User: Which surface of the FlgN protein from Pyrinomonas does this minibinder cover?

Target: MALKKINAHADSLIELLIAQCRDLERLLELSRREAAALEREDFSALLETVRERATLGERLEVYHRQLAELRAEMGEDLAPGLKNEWASRTIELAMEIQAQDAETRAALILMRQKTGEQLALLKQARHQVSAYLNEGRRLPIACDRLA

Starting binder: MKKKEAIEKFKKAIKKGPDAFEKLIEELEKKGINPEDVIEEIIEELEKGDLSPDEKSDLISIMFDLLFFLLFYDYKKFVKLFMEEFKEFTEDDE

Model: It covers a long helical face, greasy around target F43, L46, L47, V50 and L108 and edged by target arginines. Binder helix 4 lies along it, with helix 3 alongside. All structures, and all gains or losses in binding, are computed rather than measured. Each round mutates the parent sequence, the best binder so far.

User: Does E85Q make the binder hold FlgN more tightly?

Model: No, predicted binding is essentially unchanged, so the parent stays. Binder E85, on helix 4, hydrogen-bonds to target H64 and pairs with R71. Glutamine keeps the hydrogen bond and touches target L67, suggesting the salt bridge is dispensable.

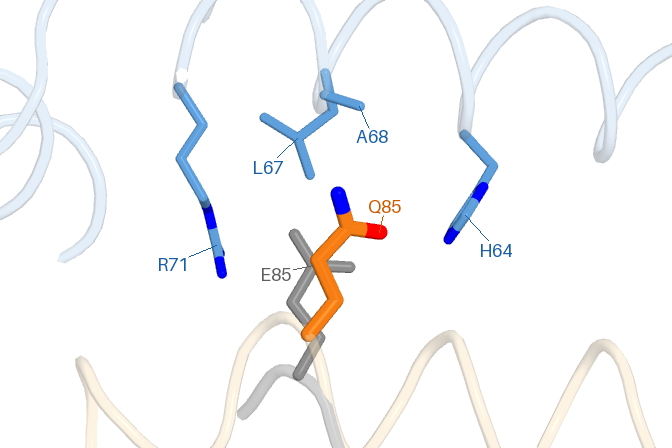
E85Q beside target H64, L67 and R71, with the old side chain gray, the new orange and target residues blue. Throughout, dashed lines are the polar contacts of just the one model drawn; the text goes by what most predictions agree on, which may be fewer bonds.

User: Does D74Q damage the interface?

Model: No, a large benefit is predicted, and it enters the parent sequence. The helix 4 aspartate has no lasting contact, whereas the longer, neutral glutamine hydrogen-bonds to target E34 and R53. The binder also shifts, bringing its K77 to target E61 and its F78 to target L24, so the gain may be spread out.

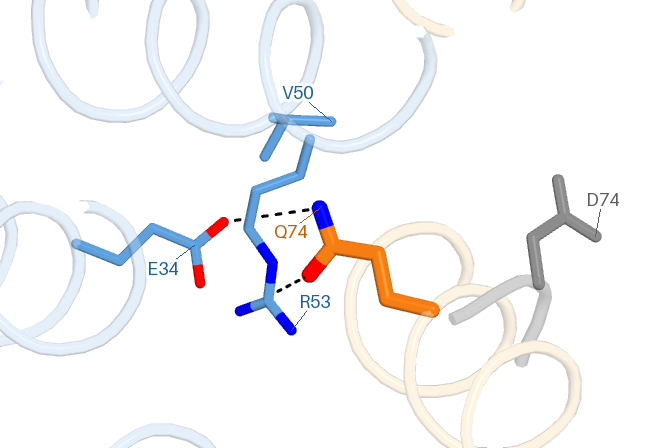
D74Q with target E34, V50 and R53.

User: Is F64Q/E85Y/F89D/D93Y a better or a worse binder?

Model: Neither; it is predicted to be comparable and is not kept. Binder F64 lies against target F43, L108, M111, R112 and T115; glutamine retains only M111 and T115, hydrogen-bonding to the latter. Binder D89 gains a salt bridge to target R71, while the tyrosines contribute little contact. Losses and gains may cancel.

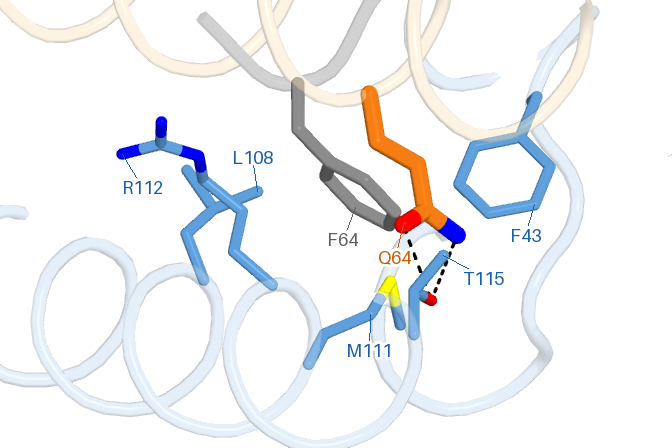
F64Q with target F43, L108, M111 and T115.

User: Does I43E retain less affinity than the parent?

Model: Yes, far less is predicted, and it is dropped. Binder I43, on helix 3, rests on target F43. The mutant has no reliable placement, plausibly because a charge is costly to bury against that ring.

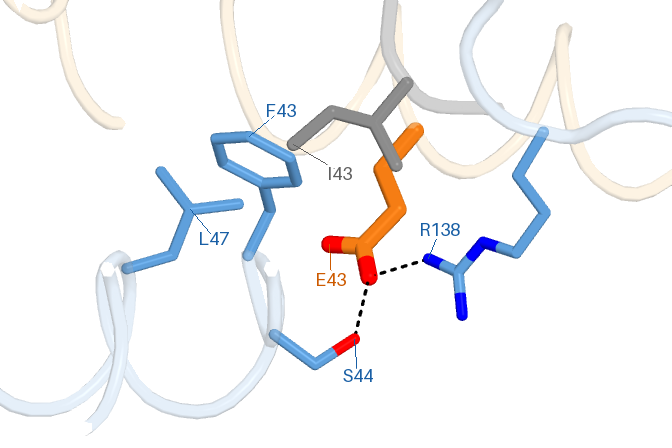
I43E with target F43, S44 and L47.

User: Any binding benefit from L67F?

Model: Yes, a predicted benefit, and it is carried forward. The leucine, midway along helix 4, touches target F43, L46 and L108. Phenylalanine keeps these and reaches L47 and V50, apparently filling the hydrophobic patch better.

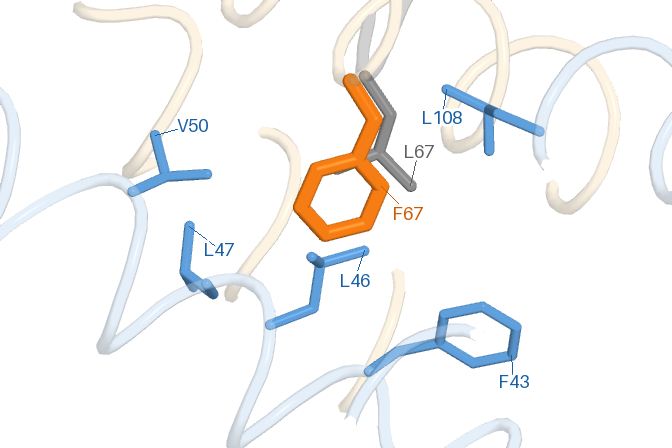
L67F with target F43, L46, L47, V50 and L108.

User: Does F78M bind more tightly?

Model: No, modelled binding is weaker, so F78 stays. Further along helix 4, this ring spans target L24, L27, A94, I97 and Q98. Methionine holds only L27 and I97, so a slim, flexible chain seems a poor substitute.

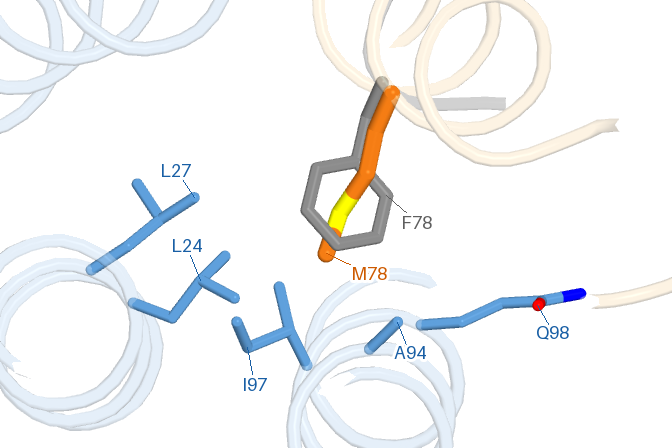
F78M with target L24, L27, A94 and I97.

User: Does I14T/L71M/F78W/F89Y harm the interface?

Model: Yes, binding is expected to suffer, and the set is discarded. The tryptophan leaves the phenylalanine's site for target L60 and H64, and the binder shifts, its Q74 losing target V50 and R53. Binder M71 meets target E34, L46 and V50, binder Y89 hydrogen-bonds to target R71, and T14 on helix 1 makes no lasting contact. The tryptophan may be too bulky, but no mutation is isolated.

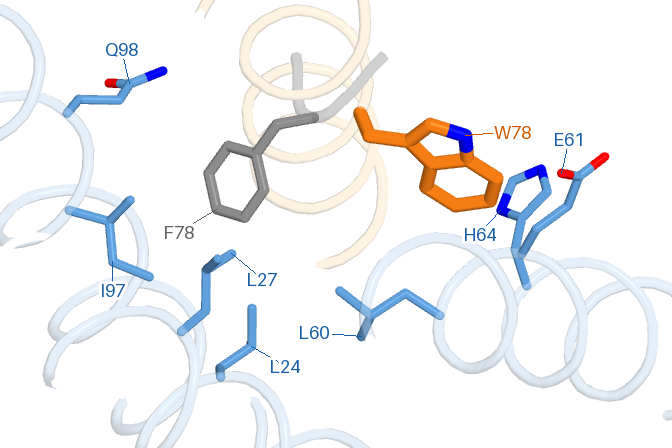
F78W with target L24, L27, L60 and H64.

User: Does E36F/P53E/L71K/Q74W make a better binder or a worse one?

Model: A much worse one by prediction, and it is rejected. In the parent, binder E36 touches target L47 and R51, binder P53 touches target R126, and binder Q74 hydrogen-bonds to the backbone of target V50. Binder L71 only grazes the surface. The mutant cannot be placed reliably, leaving the cause unresolved.

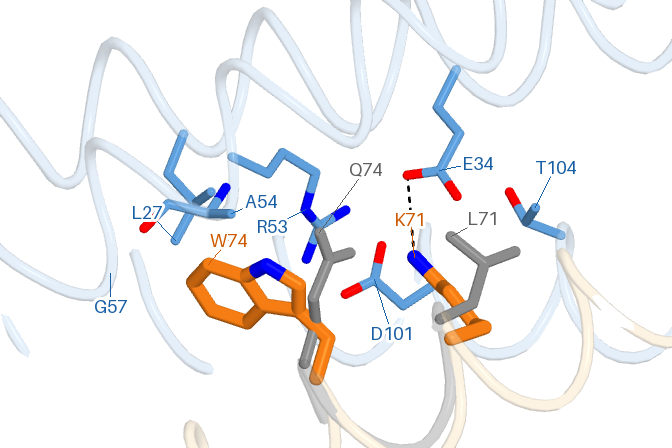
L71K and Q74W with target E34, R53, D101 and T104.

User: Does L59A/S61I/F68Y/L71I lose affinity?

Model: No, it is predicted to gain, and becomes the parent sequence. Binder S61 only brushes target R112, while isoleucine rests on R112 and L119. Binder I71 settles against target E34 and R105, binder Y68 keeps the phenylalanine's contacts with target L108 and I109, and position 59 stays out of contact. Closer packing along helix 4 may explain it, though no single mutation can be credited.

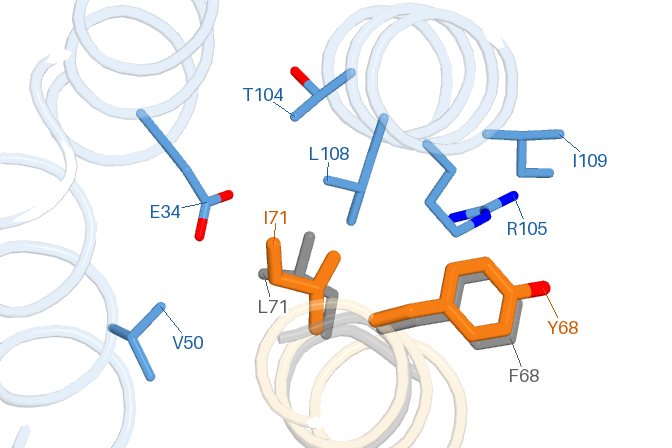
L71I and F68Y with target E34, R105, L108 and I109.

User: Any benefit from D54Y?

Model: None; it is a predicted liability and is left out. Near the start of helix 4, binder D54 forms a salt bridge with target R126. Tyrosine spreads over target L119, L122, K123 and R126, but binder I60 and I61 lose L119. The added contact apparently cannot repay the lost charge pair and packing.

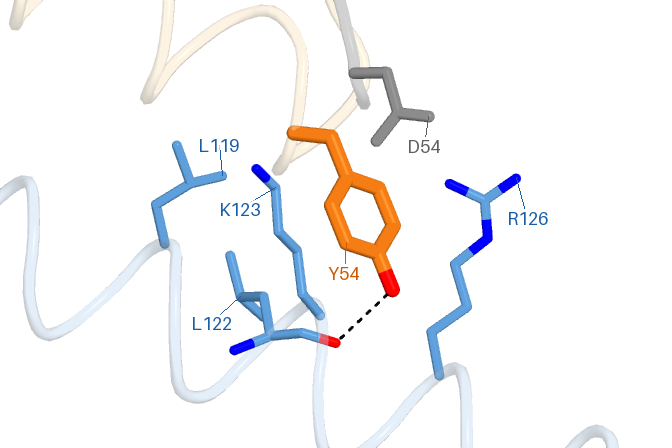
D54Y with target L119, L122, K123 and R126.

User: Does I60R tighten binding?

Model: No, computed binding is weaker, so I60 remains. It lies on target L119, whereas arginine pairs with target E41 and hydrogen-bonds to T115, which binder F64 no longer touches. Hydrophobic cover here seems worth more than the polar bonds.

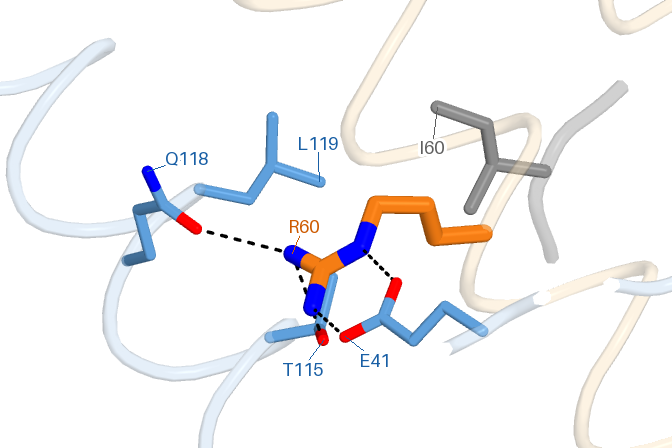
I60R with target E41, T115 and L119.

User: Does F82I damage the interface?

Model: Yes, binding is predicted to suffer, and the parent stands. Late in helix 4, binder F82 covers target I91 and A94. Isoleucine touches target L24 instead, probably lacking the ring's reach.

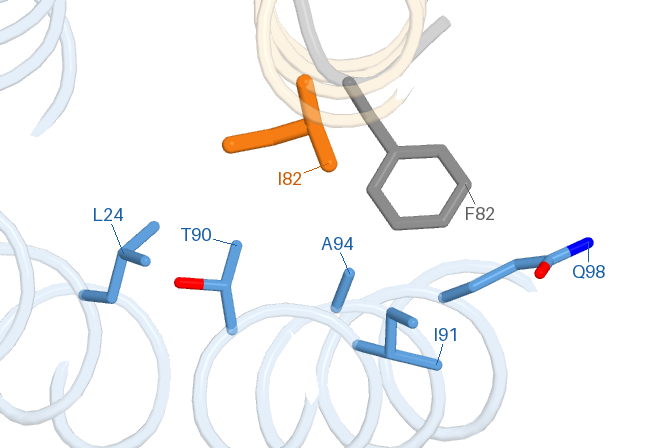
F82I with target L24, I91 and A94.

User: Is the binder better or worse with F67G?

Model: Far worse in the prediction, so F67 is retained. Glycine gives up the ring's contacts with target F43, L46, L47 and V50. That likely leaves a hollow in the interface, and glycine may also loosen the helix.

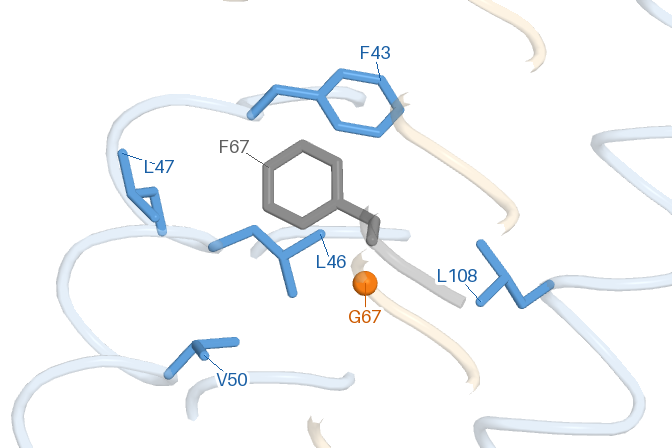
F67G with target F43, L46, L47 and V50.

User: Does E36F alone retain less affinity?

Model: Yes, much less is expected, and it is set aside. On helix 3, binder E36 lies against target L47 and R51; phenylalanine touches V50, R51 and A54. These contacts do not explain so large a drop, though removing an acid near the arginine may contribute. It could also account for the earlier combination containing it.

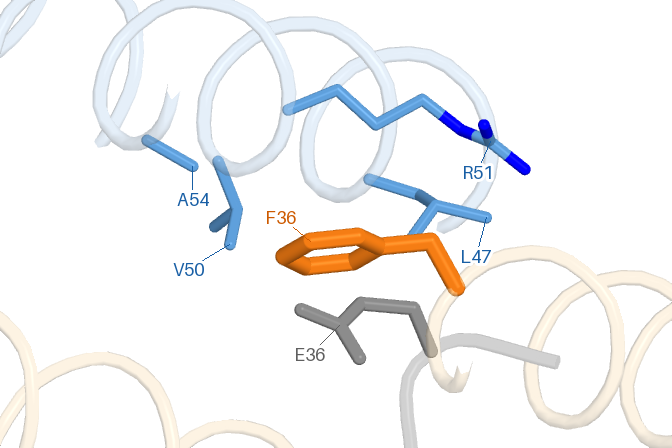
E36F with target L47, V50, R51 and A54.

User: Any benefit from E36A/F67E/Y75D/F89I?

Model: None; it is a large predicted liability and is not adopted. Binder E67 only skims the hydrophobic patch, and binder A36 keeps target R51 but loses L47. Binder D75 pairs with target R105 but sits near the like-charged D101, while binder I89 meets target H64 and A68. Losing F67 is a plausible cause, given the glycine result, but these mutations cannot be separated.

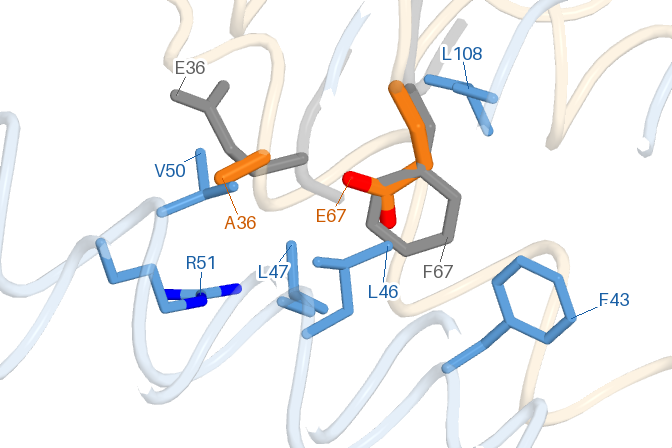
F67E and E36A with target F43, L46, V50 and R51.

User: Which design is best overall?

Model: The one carrying L59A/S61I/L67F/F68Y/L71I/D74Q, predicted to bind far better than the start, with a confidently modelled interface.

Final binder: MKKKEAIEKFKKAIKKGPDAFEKLIEELEKKGINPEDVIEEIIEELEKGDLSPDEKSDAIIIMFDLFYFLIFYQYKKFVKLFMEEFKEFTEDDE

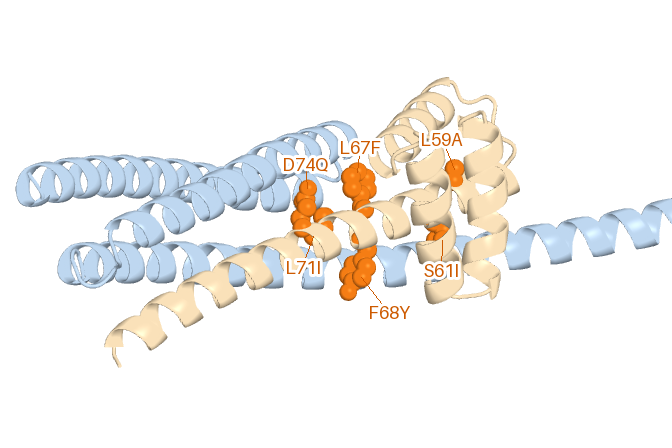
The final complex, with the target pale blue, the binder pale orange and side chains that differ from the start as orange spheres.

User: What does this target want from a binder?

Model: The predictions favor a hydrophobic strip with polar edges. Binder position 67 does best with phenylalanine over target F43, L46, L47 and V50, supported by isoleucine at 43. Phenylalanines at binder 78 and 82 cover target L24, L27, I91 and A94, and isoleucine at binder 60 covers target L119. Binder I61, Y68 and I71 are favored as part of a group.

At the edges, the predictions favor glutamine over aspartate at binder 74, and keeping binder E36 and D54 beside target R51 and R126. Binder 85 tolerates losing its charge. They disfavor charges at binder 43 and 60, stripping the side chain from 67, slimmer replacements at 78 and 82, and aromatic rings in place of the acids at 36 and 54, even when those add contacts.